A minibinder against a bacterial acyltransferase

A tryptophan on one of the target's strands was the landmark of this site on a bacterial acyltransferase. Its broad indole ring offered both a packing surface and a hydrogen-bond donor, and nearby loops added tyrosines, arginines and exposed backbone. All structures and outcomes here were computed, and none was tested by experiment.

Target sequence: MEFFEMRENIKKLILPFYRLYRSFLLYLYNYWLTRLPVYWVRKLYLNYVLKISVGRKSFVHMGCFFYPGKIIIGDNSVIGRDCHFLGTITIKNNVSITAKTYIFTVTHYKDDAAFGVFDTPVIIEDYAWVGAKAMILPGVKIGRGAILGAASTATKSVPDYAVFVGAPARQVGVRSREISYKLDYFPYFE

Starting binder, 66 residues: QKYLTPEEMAYLVKQGLEEAEEFGPHAADPMLDAAKDYSPEELKKYLTPEQFERYMKLKEEWEKKQ

In silico complex, binder last:
Amino acid sequence: MEFFEMRENIKKLILPFYRLYRSFLLYLYNYWLTRLPVYWVRKLYLNYVLKISVGRKSFVHMGCFFYPGKIIIGDNSVIGRDCHFLGTITIKNNVSITAKTYIFTVTHYKDDAAFGVFDTPVIIEDYAWVGAKAMILPGVKIGRGAILGAASTATKSVPDYAVFVGAPARQVGVRSREISYKLDYFPYFE
Amino acid sequence: QKYLTPEEMAYLVKQGLEEAEEFGPHAADPMLDAAKDYSPEELKKYLTPEQFERYMKLKEEWEKKQ
């Protein structure tokens, strides 16, 4: 009981230094390595230094900015240039996220008298296609095979295979459920 | 409400063409898959001649991979 309590006290003491260390590692990526035109170096740093899981055959373009949070990117997914990721985000397999997309999971609620911070995860399911300059708000799920059009803001979850456009995004149709591709993209010097 | 009109699909085709230009031809795969049930003739009237030529080239390469 005393040993367990002492261990908790040590955790409280160390946590601020660990957070500072993690912030520094994020800074090095976000302002330096993210612009390095050697992807395998960027991918190794993301996976092993930042602990941002980037799966097999996935490509994260230059200029992406990672805020503190738990970020997982699956297999065969392509993340375009200059995307921003804040909070708890799961991107699954064969996802295409186009340039300058912003994904937030952390927000404040207007009726919270304490102005507290809330983290509601975003999930982007297999074969989702997110157009350029999209914005995905906290708690949104982009369903399997769904399409979020360019410059759209997803304020509510997008159903599987639905096509949503606009700000706020609204459904305009559906796509075929018979998907017949696998993303396999390995550019040089990007 | 169910499937996109040809005009709405052509809008997505334009979006996919821009993505392929930025990221390479494989980035067009989601667009090509979405457009597969639409005839080129349906889409042609909503695209410039240049856009249509680029779409057909990507479509041909995609179909070879299938």
């Amino acid at each position: 009981m005393e040993f367990f309590e002492m261990r908790e006290n040590i955790k409280k003491l160390i946590l601020p230094f660990y957070r500072l260390y993690r912030s520094f590692l994020l800074y090095l990526y976000n302002y330096w390595l993210t612009r390095l035109p050697v992807y395998w170096v960027r991918k190794l740093y993301l996976n092993y230094v930042l602990k941002i899981s980037v799966g097999r055959k996935s490509f994260v373009h230059m200029g992406c900015f990672f805020y503190p949070g738990k970020i997982i990117i699956g297999d065969n997914s392509v993340i375009g240039r200059d995307c921003h990721f804040l909070g708890t985000i799961t991107i699954k397999n064969n996802v295409s996220i186009t340039a300058k997309t912003y994904i937030f999971t952390v927000t404040h609620y207007k009726d919270d008298a304490a102005f507290g911070v809330f983290d509601t995860p975003v999930i982007i399911e297999d074969y989702a296609w997110v157009g350029a300059k999209a914005m995905i708000l906290p708690g949104v799920k982009i369903g399997r095979g769904a399409i979020l059009g360019a410059a759209s803001t997803a304020t509510k979850s997008v159903p599987d295979y639905a096509v949503f456009v606009g700000a706020p995004a609204r459904q305009v149709g559906v796509r075929s459920r018979e998907i017949s591709y696998k993303l396999d993209y390995f550019p040089y010097f990007e | 409400q169910k499937y996109l009109t040809p005009e709405e699909m052509a809008y997505l085709v334009k979006q996919g063409l821009e993505e392929a230009e930025e990221f390479g031809p494989h980035a067009a795969d989601p667009m090509l898959d979405a457009a597969k049930d639409y005839s080129p003739e349906e889409l042609k009237k909503y695209l410039t001649p240049e856009q249509f030529e680029r779409y057909m080239k990507l479509k041909e390469e995609w179909e070879k991979k299938q």

The binder's N-terminal loop lay along a target strand, while its first two helices met around the tryptophan, W129. Each mutant was built on the best design so far, the incumbent, and compared with it.

The binder mutation E22→R lowered predicted affinity. In the first helix, E22 had only grazed the target's R81, A99 and E190, and the mutant could not be placed reliably. Bringing a positive charge near R81 may have been unfavorable.

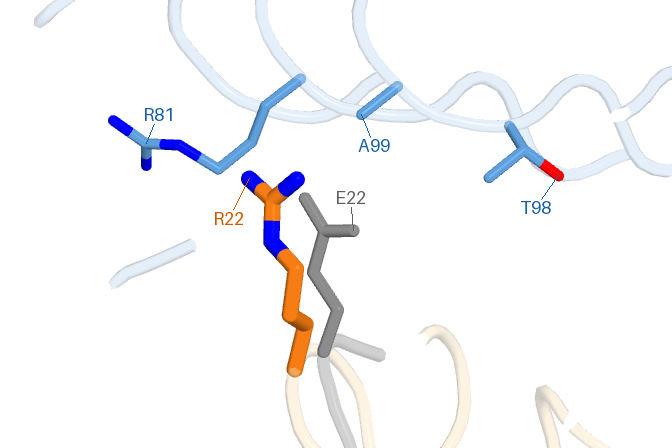
E22→R near target R81, T98 and A99, with the old side chain gray, the new one orange and target residues blue. Here and below, any dashes link polar atoms that lie close in one sampled model; only those that persist from model to model count as bonds in the text.

With D33→Q, in the second helix, predicted affinity decreased. The aspartate had formed a salt bridge with the target's R175, hydrogen-bonded to S180 and packed against I179 and Y181. The mutant's position was uncertain, plausibly because a neutral amide could not replace the charge pairing.

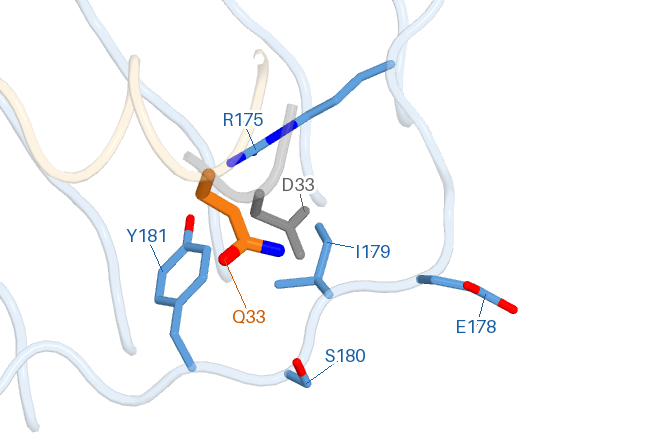
D33→Q beside target R175, S180 and Y181.

E8→R made the binder less likely to bind, by the model. The first-helix glutamate had brushed the target's V172, and arginine brushed V165 as well. Such faint contacts did not explain the decline.

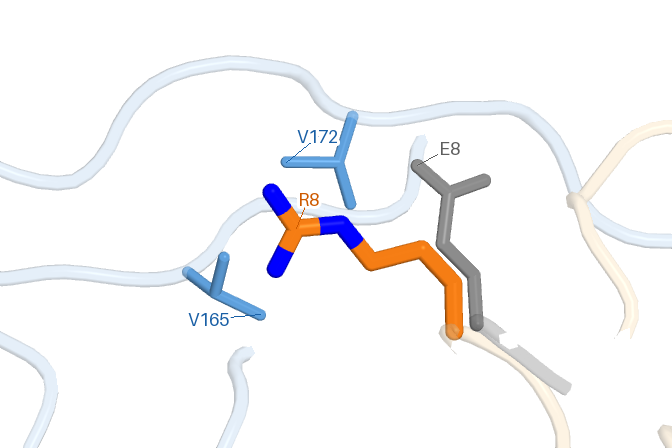
E8→R near target V165 and V172.

Predicted affinity fell steeply with E19→W. From the first helix, E19 had packed against and hydrogen-bonded to the target's T98 and W129. The mutant had no dependable binding mode; a bulky indole, unable to accept hydrogen bonds as a carboxylate does, probably fitted this spot poorly.

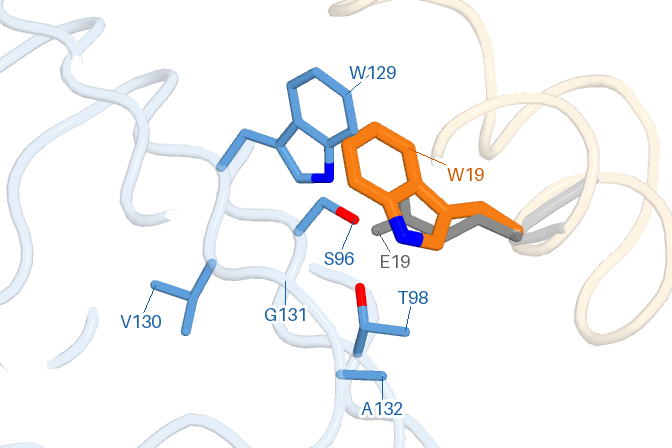
E19→W laid onto the earlier design's pose, near target T98, W129 and A132.

Q1→S increased predicted affinity. At the tip of the N-terminal loop, glutamine had made no lasting contact, whereas serine rested against the target's V174. The shorter side chain may have let the terminus settle onto the strand. This mutant became the incumbent.

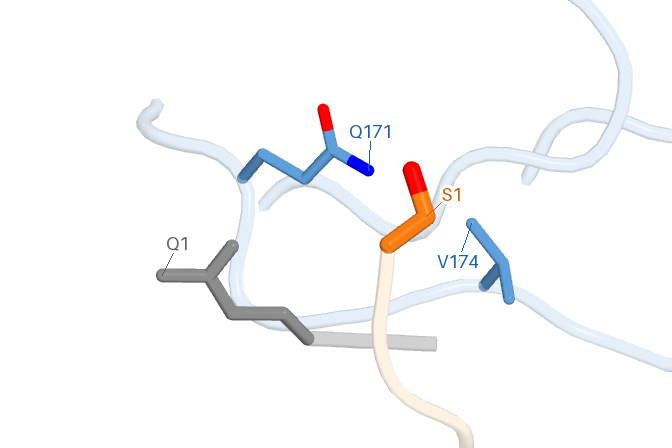
Q1→S near target Q171 and V174, with the old binder laid onto the new pose.

After G16→M, predicted affinity was much lower. This first-helix glycine had just skimmed the target's W129, and no convincing complex emerged with methionine. Having no side chain probably allowed the helix to approach the ring closely, so a sparse contact need not have meant spare room.

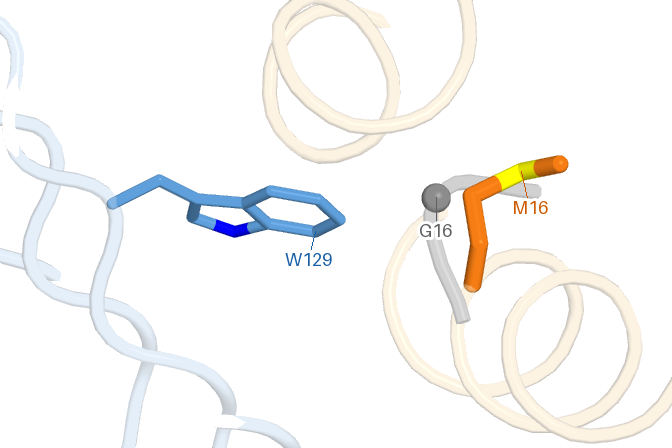
G16→M next to target W129.

The double mutant H26→N and D29→Q had higher predicted affinity. Both positions lay in the second helix. Asparagine packed on the target's Y185 as histidine had, while glutamine kept the aspartate's contact with Y181 and reached L183 too. That extra reach may have helped, but neither mutation was tested alone. Both were carried forward.

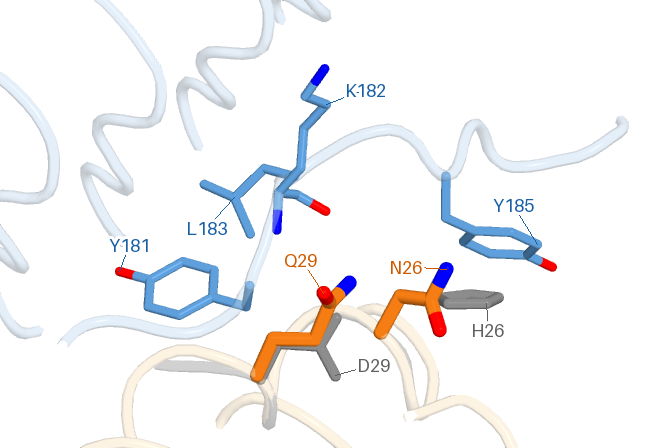
H26→N and D29→Q along target Y181, L183 and Y185.

P30→N caused a large decrease in predicted affinity. The second-helix proline had nestled among the target's W129, Y181 and L183, and without it the model found no reliable arrangement. A compact, nonpolar ring presumably suited that hydrophobic cluster better than an amide, and may also have shaped the helix.

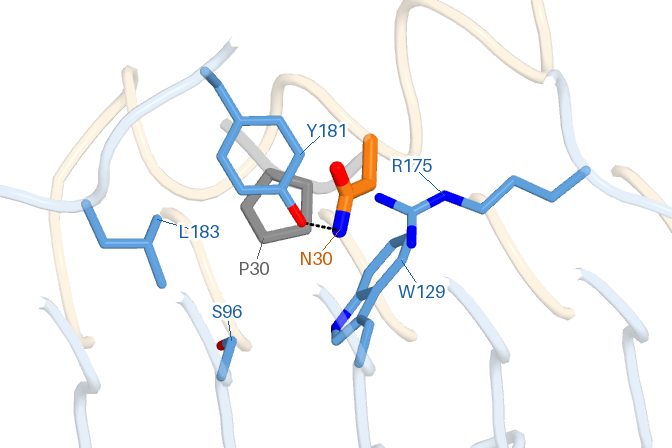
P30→N among target W129, Y181 and L183.

The Q15→F mutant was far less likely to bind, by the model. In the first helix, Q15 had packed on the target's W129, G149 and A150 and hydrogen-bonded to the backbone of A150. Phenylalanine, which left the docking uncertain, added bulk and could not make that bond.

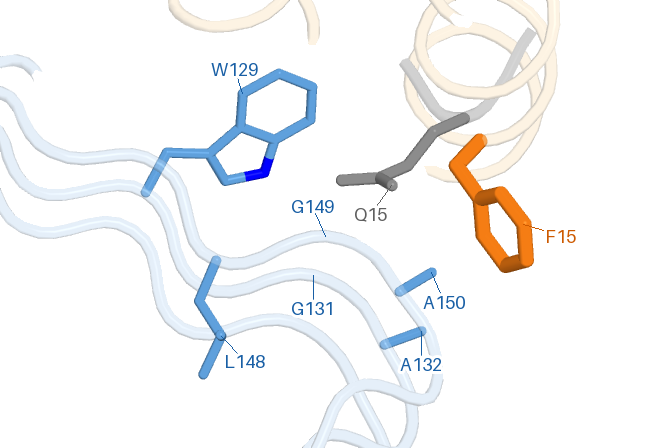
Q15→F beside target W129, G149 and A150.

With Q15→L, predicted affinity also dropped sharply, and the placement was again unresolved. Leucine was much closer to glutamine in size, so bulk alone seemed an unlikely explanation. What both replacements lacked was a polar group for the target's A150 backbone.

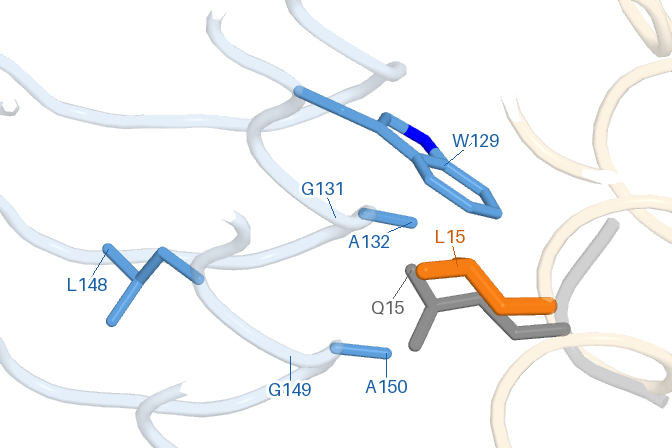
Q15→L beside target W129, G149 and A150.

Predicted affinity rose with F23→E. In the incumbent, this first-helix phenylalanine had packed on the target's H61, R81 and A99. Glutamate gave up that packing but hydrogen-bonded to the backbone of A99, while its own backbone bonded to Y185. This partly polar patch apparently rewarded hydrogen bonding over an aromatic ring, and the mutation was kept.

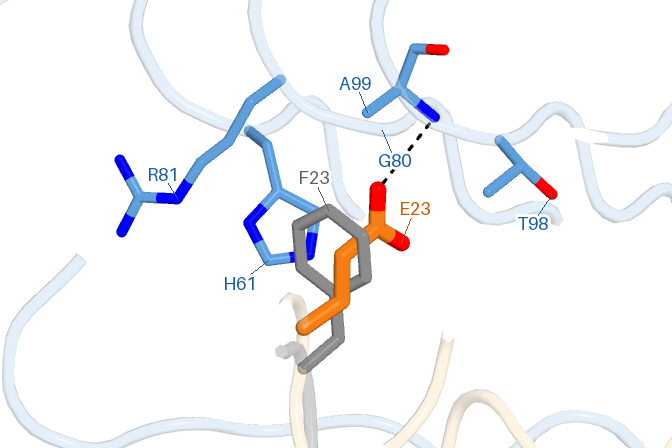
F23→E near target H61, R81 and A99.

E19→W, tried on the new incumbent, again gave far lower predicted affinity. Tryptophan still packed on the target's T98, but the glutamate's hydrogen bonds to T98, W129 and the A132 backbone were gone. The binder's Q15 also lost its packing on W129 and G149, suggesting that the large ring disturbed its neighbors.

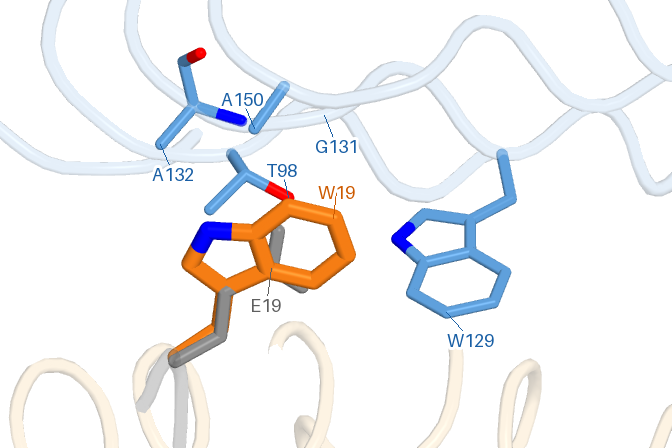
E19→W near target T98, W129 and A132.

Q29→I raised predicted affinity. Glutamine had by then been hydrogen-bonding to the backbone of the target's K182 and packing on L183; isoleucine packed on both Y181 and L183, which likely suited a branched hydrocarbon. Elsewhere, the binder's K2 gained a hydrogen bond to the target's V172 backbone, and D33 lost its bonds to S180. The mutant took over as incumbent.

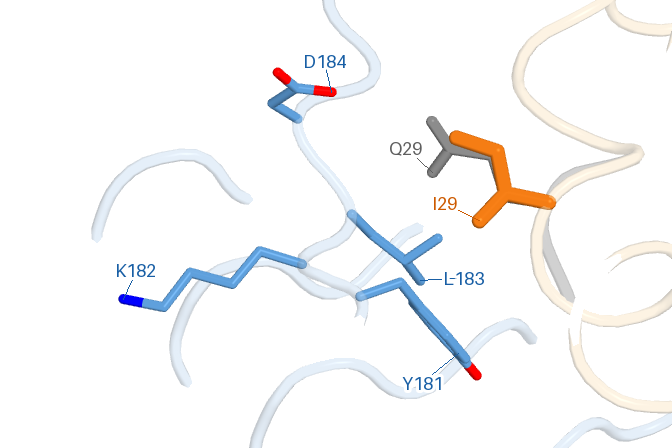
Q29→I beside target Y181, K182 and L183.

Together, L12→R and K36→V greatly decreased predicted affinity. In the first helix, L12 had packed on the target's W129 and I147. In the second, K36 had hydrogen-bonded to the E178 backbone, though close to the like charge of R175. The mutant could not be docked with confidence. Putting a charge on a hydrophobic patch was a plausible cause, but the two effects could not be separated.

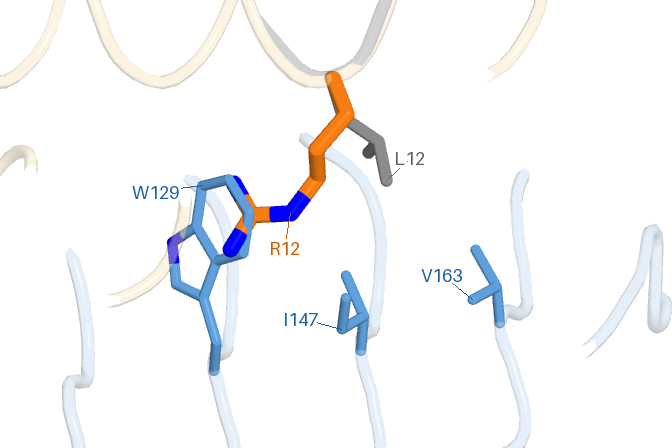
L12→R laid onto the earlier design's pose, near target W129, I147 and V163.

Predicted affinity was far lower for the pair E19→H and M31→W. E19 had bonded to the target's T98, W129 and A132, and M31 had leaned on W129 from the second helix. No clear binding mode remained. Either new ring might have crowded the target's tryptophan.

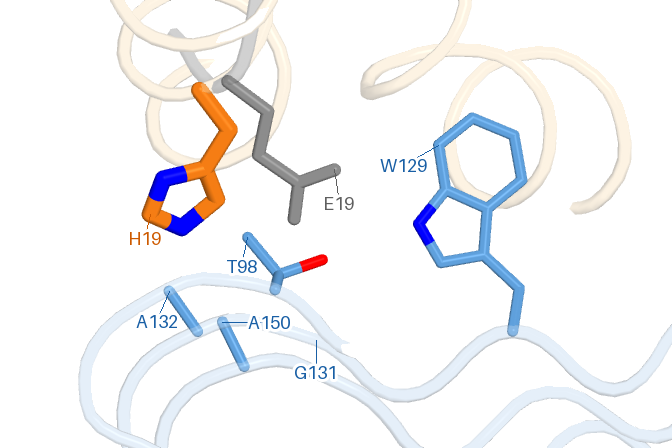
E19→H near target T98, W129 and A132.

E19→D left predicted affinity about the same. The shorter acid packed on the target's T98 but made none of the glutamate's hydrogen bonds. Those bonds therefore seemed dispensable, and tryptophan's failure here more likely reflected bulk or lost charge. The incumbent stayed.

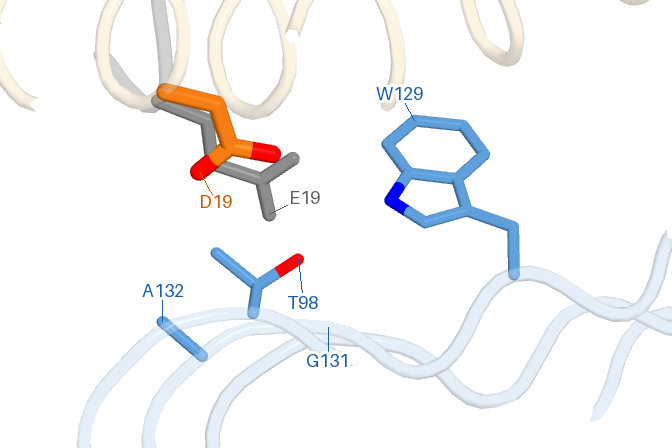
E19→D near target T98, W129 and A132.

The best design overall was the Q29→I mutant, which differed from the start by Q1→S, F23→E, H26→N and D29→I. Its interface was modelled with confidence, and its predicted affinity was far higher than the starting binder's.

Final binder: SKYLTPEEMAYLVKQGLEEAEEEGPNAAIPMLDAAKDYSPEELKKYLTPEQFERYMKLKEEWEKKQ

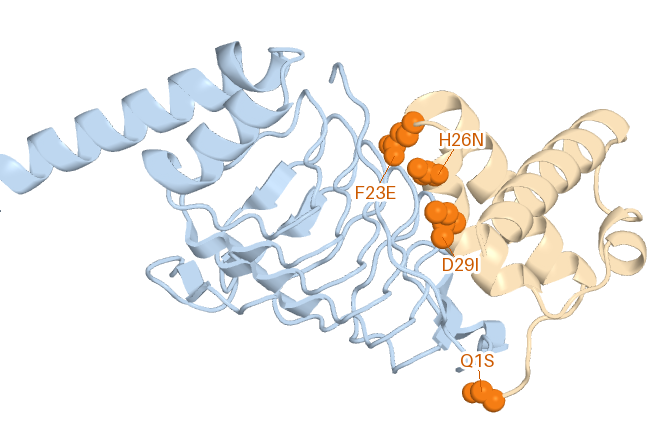
The final complex, with the target pale blue, the binder pale orange and side chains that differ from the start as orange spheres.

The predictions favored a close fit around the target's W129: glycine at binder position 16, proline at 30, glutamine at 15 to reach the A150 backbone, and an acid of either length at 19. L12 and M31 added nonpolar packing there, although each was changed only as part of a pair. Farther out, the model preferred isoleucine at 29 against the target's Y181 and L183, aspartate at 33 opposite R175, and glutamate at 23 beside the A99 backbone, while N26 rested on Y185. The binder's N-terminal loop, best begun with serine, followed the target strand from Q171 to V174. The changes to avoid, on these predictions, were added bulk at 16 or 19, hydrophobic replacements at 15, a polar amide at 30, loss of the charge at 33, and arginine at 8 or 22.